# Nanobody design against a RelE/ParE family toxin

The target is a type II toxin-antitoxin system RelE/ParE family toxin from Chitinophagaceae.

Target sequence: MASKPKEIIVSPLAAKDLDELYHYLQSEFEQIAVEKFNKKWISFLAVIATHPRLFPILNKQKNLRKYAIHPKTLIVYKPSVRAIEIVTVFNNRQNPKNLKLLISRKK

Starting nanobody, numbered sequentially along the chain: QVQLQESGGGLVQAGGSLRLSCAASGSISSDNIAGWYRQAPGKQREFVAISYEDIRVYAGSVKGRFTISRDNAKNTVYLQMNSLEPEDTAVYYCNVNKNGRSYWGQGTQVTVSA

Predicted structure:
Amino acid sequence: MASKPKEIIVSPLAAKDLDELYHYLQSEFEQIAVEKFNKKWISFLAVIATHPRLFPILNKQKNLRKYAIHPKTLIVYKPSVRAIEIVTVFNNRQNPKNLKLLISRKK
Amino acid sequence: QVQLQESGGGLVQAGGSLRLSCAASGSISSDNIAGWYRQAPGKQREFVAISYEDIRVYAGSVKGRFTISRDNAKNTVYLQMNSLEPEDTAVYYCNVNKNGRSYWGQGTQVTVSA
């Protein structure tokens, strides 16, 4: 019997990050760019839903993993027993130090 | 071209349940992205739930209370909403992505009273 994919929960931070990314793609590029991102996004979700530990560890203590969906765009997610949480969608061009702050052991 | 019509909204007391339906005028398949969004007065439209094949994605605020489902033979997407709270009050919009194009319904009002 094939196992069912895990449910995926998009955090408020990740939801805001995605909204900003979609808005940027729509304003700066054509609808085709939005389509390309959507395909990559759905493909990524399909993979982690069945293979939650496939991609590299970002922070072992917080059980965070990372995936570069695009050279400048990093997805941070947290697998658990019942579900997978999308924690943030980070764009390295904006401020690479913000990623360290988000995953800092302090606070 | 796809036209979407939401139904099932209304007034319900806190703790109650509603089931929203979204009927599509054209065929939809499991590899089309279908979802629900909502917009409260004075706020931006926010993501609620998405269905794509066997994958279900939920906003954290509705996890465990809302369930998205679909019946592709009937070209219909559903949102079962349980344990409703006043903060769930909004216009709920159906969305379908097909062949790279995004289609939206006109919305159905959900009002949750204390």

All structures and binding outcomes here are computational predictions, not measurements.

## Trial 1: D54E and N97R

With D54E in CDR2 and N97R in CDR3, predicted binding is much stronger than for the starting design. The binder's Asp54 rests against target Pro5, which the longer Glu54 only grazes. Arg97, like the asparagine it replaces, just reaches target Asn38. These contacts do not explain the gain, and neither edit can be credited alone. Both are carried forward, and this design becomes the incumbent.

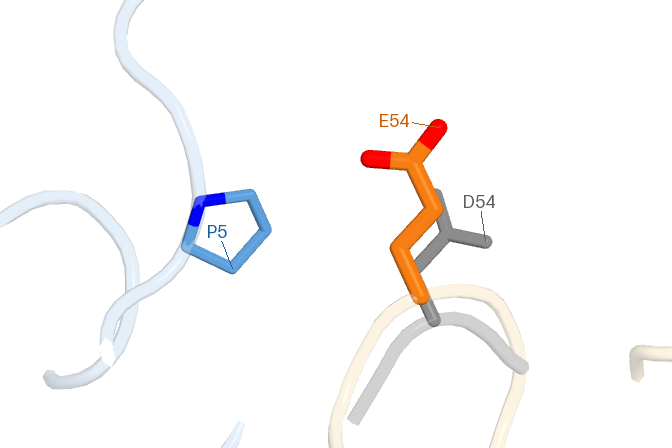
D54E beside target Pro5, with the old side chain in gray, the new one in orange and the target in blue. Dashes in these pictures mark polar contacts in a single prediction; the text follows the consensus of the predictions, so the two can differ.

## Trial 2: V57S and G100Y

Combining V57S in CDR2 with G100Y in CDR3 gives a far poorer predicted binder. In the incumbent, Val57 lies against Ile8 on a target strand, while Gly100 skims target Glu35. The variant cannot be placed reliably, so its contacts are unknown. Either the loss of a hydrophobic side chain or the arrival of a bulky ring could be responsible. Both edits are dropped.

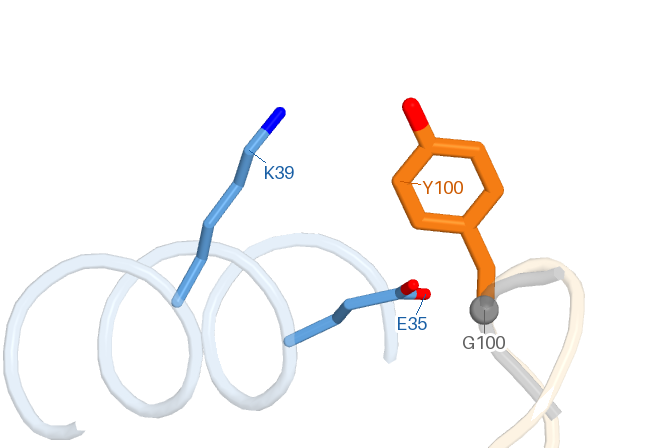
G100Y near target Glu35 and Lys39, with the variant laid onto the incumbent's pose.

## Trial 3: I33Y

I33Y, in CDR1, is predicted to bind worse. Both isoleucine and tyrosine contact Ile42 on the target's helical surface, so no lost contact accounts for the result. A compact aliphatic side chain may simply fit against Ile42 better than a large aromatic one. Ile33 stays.

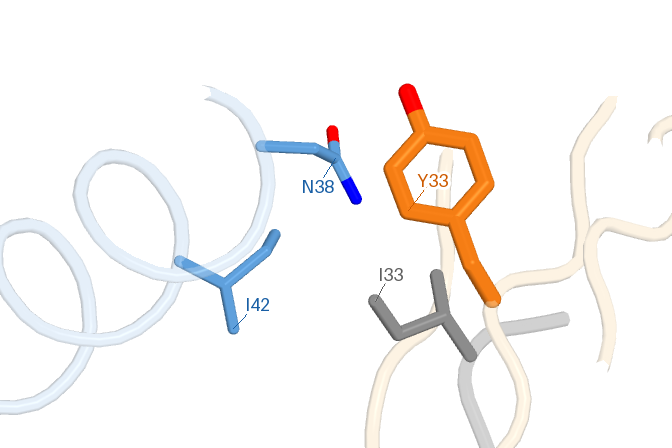
I33Y with target Asn38 and Ile42.

## Trial 4: V57T and Y58Q

The CDR2 pair V57T and Y58Q is strongly disfavored by the calculation. The incumbent's Tyr58 forms backbone hydrogen bonds with target Ile8 and Val10, as in strand pairing, and also lies against Glu7 and Ile9. Val57 adds its own contact with Ile8. The variant yields no trustworthy binding geometry. Making both side chains more polar plausibly removes the hydrophobic cover that supports the pairing, though their shares cannot be separated. The incumbent stands.

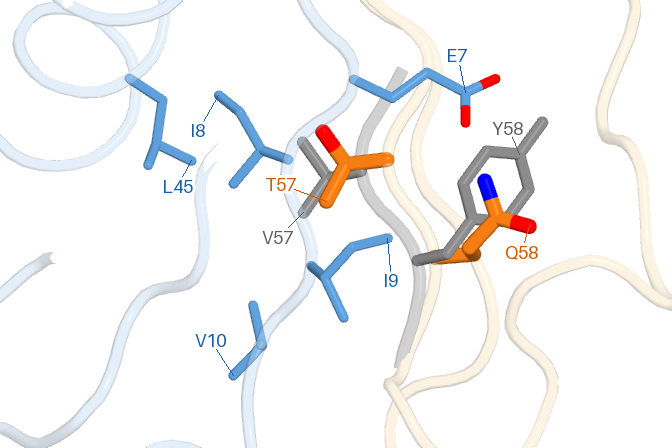
Y58Q and V57T near target Glu7, Ile8, Ile9, Val10 and Leu45, with the variant laid onto the incumbent's pose.

## Trial 5: Y58W

Y58W alone makes predicted binding much weaker. Tryptophan keeps the backbone hydrogen bonds to target Ile8 and Val10 but loses tyrosine's close fit against Glu7 and Ile9. A new salt bridge from the binder's framework Lys63 to target Glu7 does not compensate. Aromatic character and backbone pairing therefore seem insufficient without the right side-chain shape. Tyr58 is retained.

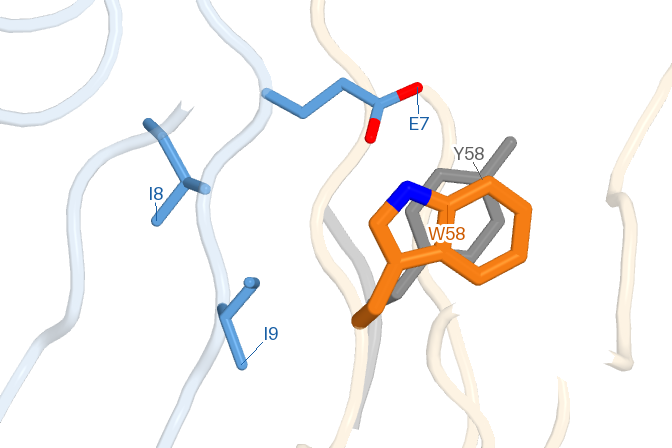
Y58W with target Glu7, Ile8 and Ile9.

## Trial 6: I55L

The CDR2 edit I55L is predicted to stabilize the complex. Ile55 contacts target Ala46, whereas Leu55 reaches both Ala46 and Leu45, and the binder's Val57 now meets Leu45 too. Leucine is the same size as isoleucine but branches one carbon farther from the backbone, which probably lets it settle more fully into this hydrophobic helical patch. The Leu55 design becomes the incumbent.

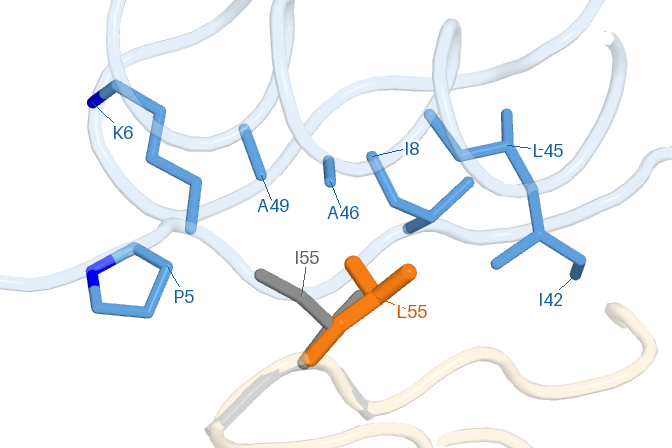
I55L among target Pro5, Lys6, Ile8, Ile42, Leu45, Ala46 and Ala49.

## Trial 7: L55I and R97K

Reverting with L55I while adding R97K gives a poorer predicted binder. Ile55 keeps target Ala46 but gives up Leu45. In the current incumbent's model, Arg97 forms a salt bridge with target Glu35 and lies along Asn38. Lysine, despite its matching charge, loses the bridge and only brushes Asn38. The reversion undoes the gain of trial 6, so lysine's own cost is uncertain. Leu55 and Arg97 remain.

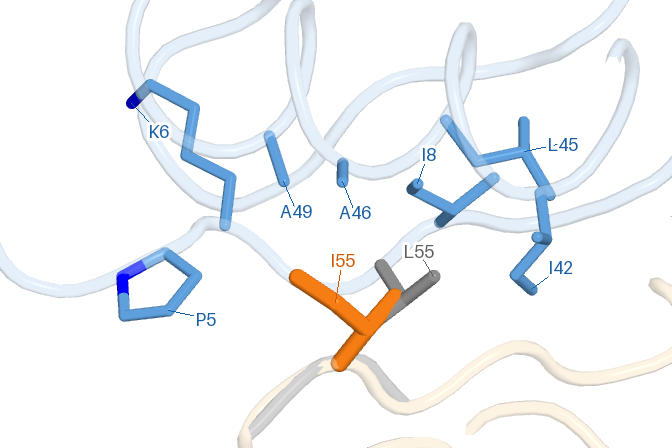
L55I among target Pro5, Lys6, Ile8, Ile42, Leu45, Ala46 and Ala49.

## Trial 8: I50W and Y52V

Together, I50W and Y52V in CDR2 are predicted to destabilize the complex substantially. Ile50 lightly touches target Ile42, while Trp50 engages Trp41. Val52 keeps the Ile42 contact made by Tyr52.

The binder also sits differently on the target. Its Arg97 and Arg101 pick up target Tyr22 and Gln31, respectively, but it loses the Glu54 contact with Pro5, the Val57 contact with Leu45 and the backbone hydrogen bond from Arg56 to Ile8. Redistributing bulk here appears to pull CDR2 out of its seat. Neither edit is kept.

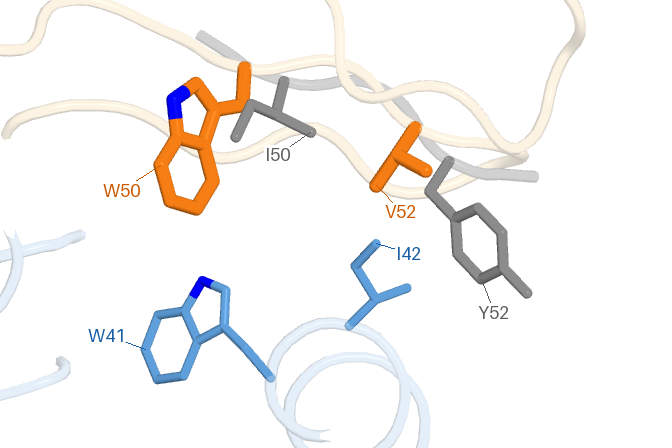
I50W and Y52V with target Trp41 and Ile42.

## Trial 9: I33V and R56L

I33V in CDR1 plus R56L in CDR2 leaves predicted binding essentially unchanged. The smaller Val33 still contacts target Ile42, consistent with a preference for compact aliphatic residues there. Position 56 bonds to target Ile8 through its backbone, which leucine does just as arginine did. With no clear gain, the incumbent is retained.

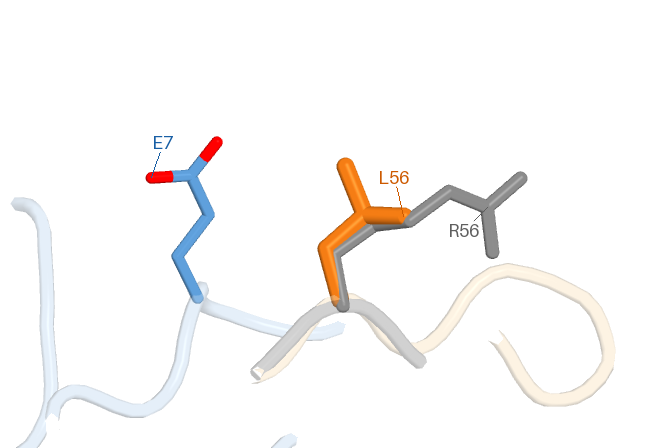
R56L beside target Glu7.

## Trial 10: R97L and S102N

The CDR3 edits R97L and S102N are disfavored by the calculation. Leucine cannot form Arg97's salt bridge with target Glu35, and it loses the Asn38 contact too. Asn102 gives up serine's faint touch on Glu35, leaving neither position in lasting contact with the target. The missing charge pair is the likelier cause, though this trial does not isolate it. Both edits are discarded.

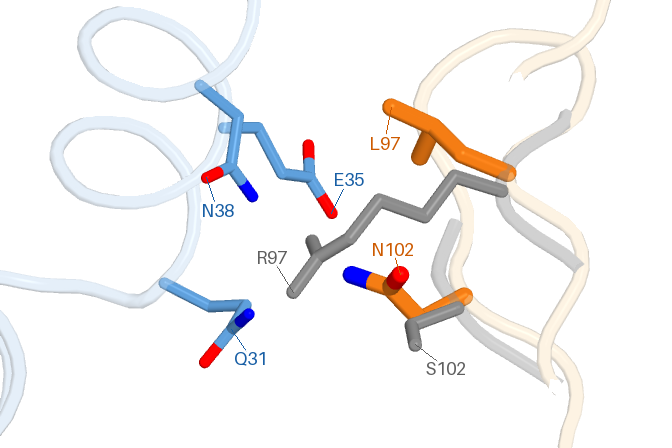
R97L and S102N near target Gln31, Glu35 and Asn38.

## Trial 11: R56L

On its own, R56L is predicted to bind about as well as the incumbent. The backbone hydrogen bond to target Ile8 persists, and the binder's Ile50 moves into fuller contact with Ile42 without a clear benefit. Since a charged and a hydrophobic residue serve equally, position 56 seems to contribute mainly through its backbone. Read with trial 9, this also suggests that I33V is close to neutral. Arg56 stays.

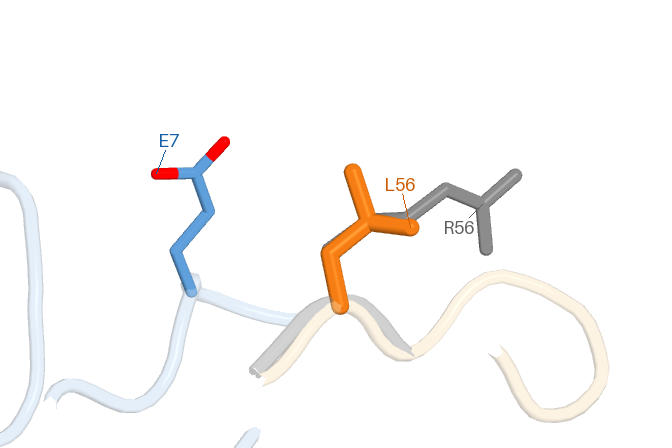
R56L beside target Glu7.

## Trial 12: V57S

With V57S as the only edit, predicted binding is far weaker. The incumbent's Val57 touches both Ile8 on the target strand and Leu45 on the helix, and the serine variant has no dependable modelled placement. A small polar side chain probably cannot fill the hydrophobic space between them. This edit could therefore account for the loss in trial 2, which leaves G100Y unjudged. Val57 is kept.

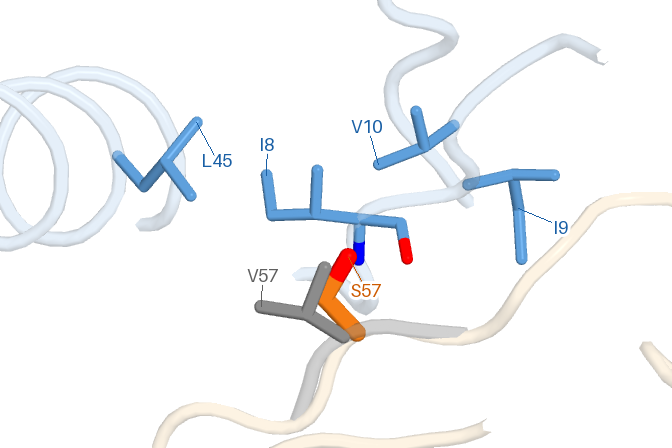
V57S near target Ile8, Ile9, Val10 and Leu45, with the variant laid onto the incumbent's pose.

## Trial 13: N32D and G100L

N32D in CDR1 with G100L in CDR3 produces a better predicted binder. The binder's position 32 makes no persistent target contact as either residue. Where Gly100 only skims target Glu35, Leu100 nestles against target Ile32, Glu35 and Lys36, presumably using the nonpolar stems of the two charged residues. The binder's Ile50 also closes on Ile42, and Tyr52 gains Ala46.

The added contacts point to leucine, but an indirect or electrostatic contribution from Asp32 cannot be excluded. Both edits enter the incumbent.

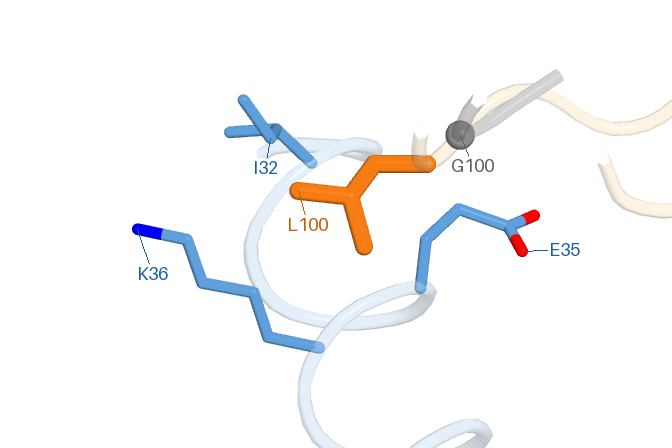
G100L with target Ile32, Glu35 and Lys36.

## Trial 14: D31N and R97Y

Predicted binding is weaker with D31N in CDR1 and R97Y in CDR3. Position 31 stays at the fringe of target Lys39, although asparagine removes a potentially helpful negative charge. Tyr97 lies against target Glu35 but has neither arginine's salt bridge nor its Asn38 contact, and the binder's Leu100 loses Glu35. The disruption around Glu35 is a plausible cause, with D31N's share unresolved. The incumbent is unchanged.

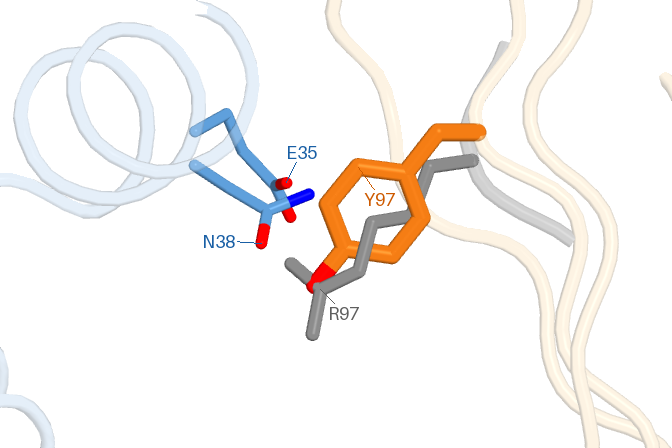
R97Y with target Glu35 and Asn38.

## Trial 15: S102L

The calculation is indifferent to S102L in CDR3. Serine makes only glancing contact with target Glu35, and leucine adds an equally marginal one with Gln31. Extra hydrophobic bulk seems to offer little where it finds no surface to settle against. Ser102 remains.

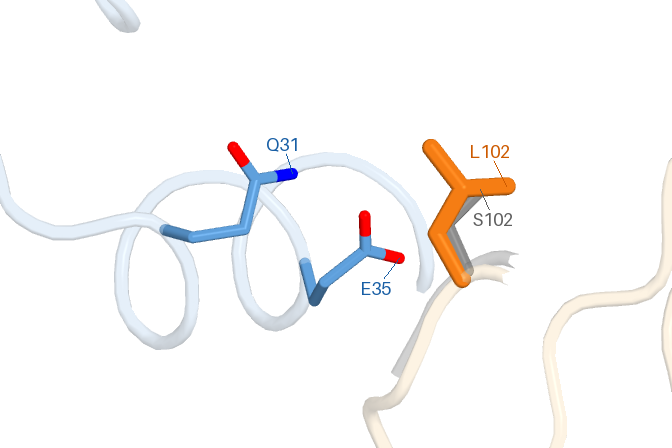
S102L near target Gln31 and Glu35.

## Trial 16: Y58T and R97Y

A variant carrying Y58T and R97Y is predicted to bind much worse. Thr58 preserves the backbone bonds to target Ile8 and Val10 but, like tryptophan, loses the contacts with Glu7 and Ile9. Tyr97 hydrogen-bonds to the backbone of target Glu35 and touches Glu35 and Lys39, yet the salt bridge is gone and the binder's Leu100 loses Glu35 and Lys36. R97Y accompanies a milder loss in trial 14, suggesting that removing Tyr58 adds considerably to the damage. Neither edit is adopted.

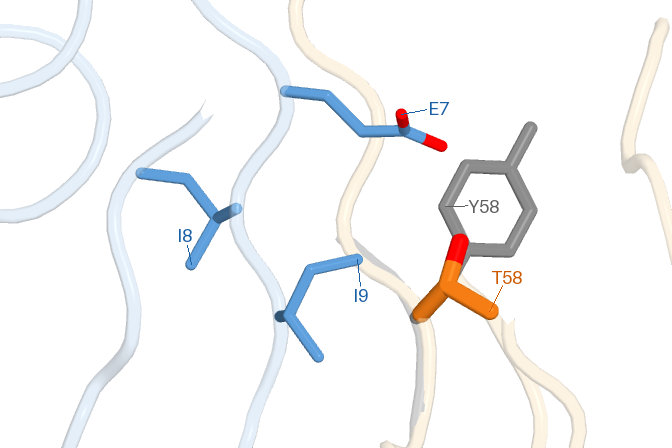
Y58T with target Glu7, Ile8 and Ile9.

## Trial 17: I33W and R97K

I33W with R97K is predicted to destabilize the complex. Trp33 keeps target Ile42 and adds Trp41, while Lys97 holds Asn38 but again fails to bridge to Glu35. Three other contacts disappear: binder Ile50 with target Ile42, Tyr52 with Ala46, and Leu100 with Lys36. The large ring may hold neighboring residues off the helix, but either edit could contribute. The incumbent stands.

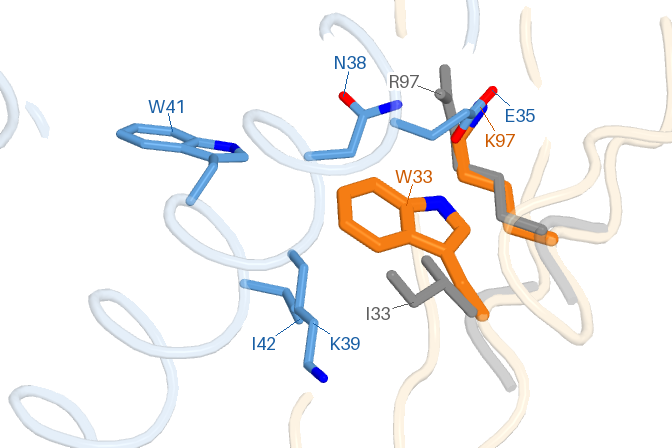
I33W and R97K with target Glu35, Asn38, Lys39, Trp41 and Ile42.

## The resulting design

The best design overall comes from trial 13 and carries N32D, D54E, I55L, N97R and G100L. It is a far better predicted binder than the starting nanobody, and its interface is modelled with confidence.

Final sequence: QVQLQESGGGLVQAGGSLRLSCAASGSISSDDIAGWYRQAPGKQREFVAISYEELRVYAGSVKGRFTISRDNAKNTVYLQMNSLEPEDTAVYYCNVRKNLRSYWGQGTQVTVSA

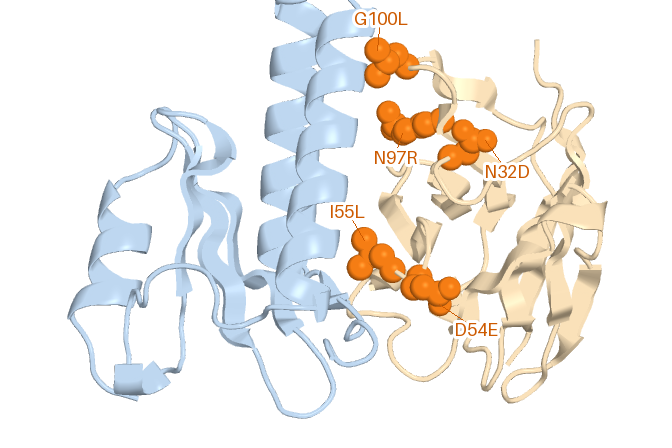
The whole final complex, with the target in pale blue, the binder in pale orange and the side chains that differ from the start as orange spheres.

## What this target wants from a binder

The predictions favor a binder that pairs with the target's Ile8 to Val10 strand while covering the adjacent helical surface. Binder residues 56, 58 and 60 supply the backbone hydrogen bonds, and framework Phe47 and Lys63 lie against target Val10 and Ile9. Position 56 tolerates leucine, but its neighbors are demanding. Position 57 favors hydrophobic valine, spanning target Ile8 and Leu45, and position 58 favors tyrosine, covering Glu7 and Ile9. Every variant that replaces either is predicted to bind far worse.

Around target Ile42, Leu45 and Ala46, the calculation favors leucine over isoleucine at binder position 55, isoleucine or valine at 33, and the existing Ile50 and Tyr52. Near target Glu35, it favors designs with Arg97 for the salt bridge and Leu100 for nonpolar contact, although neither is tested alone. Glu54 and Asp32 likewise arrive with partners, so their individual value is unknown.

The predictions argue against polar residues at 57, large aromatics at 33, the Trp50 and Val52 pair, and giving up arginine at 97. Leucine at the peripheral position 102 brings no predicted benefit, and new contacts elsewhere do not make up for disturbing the fit along the target strand.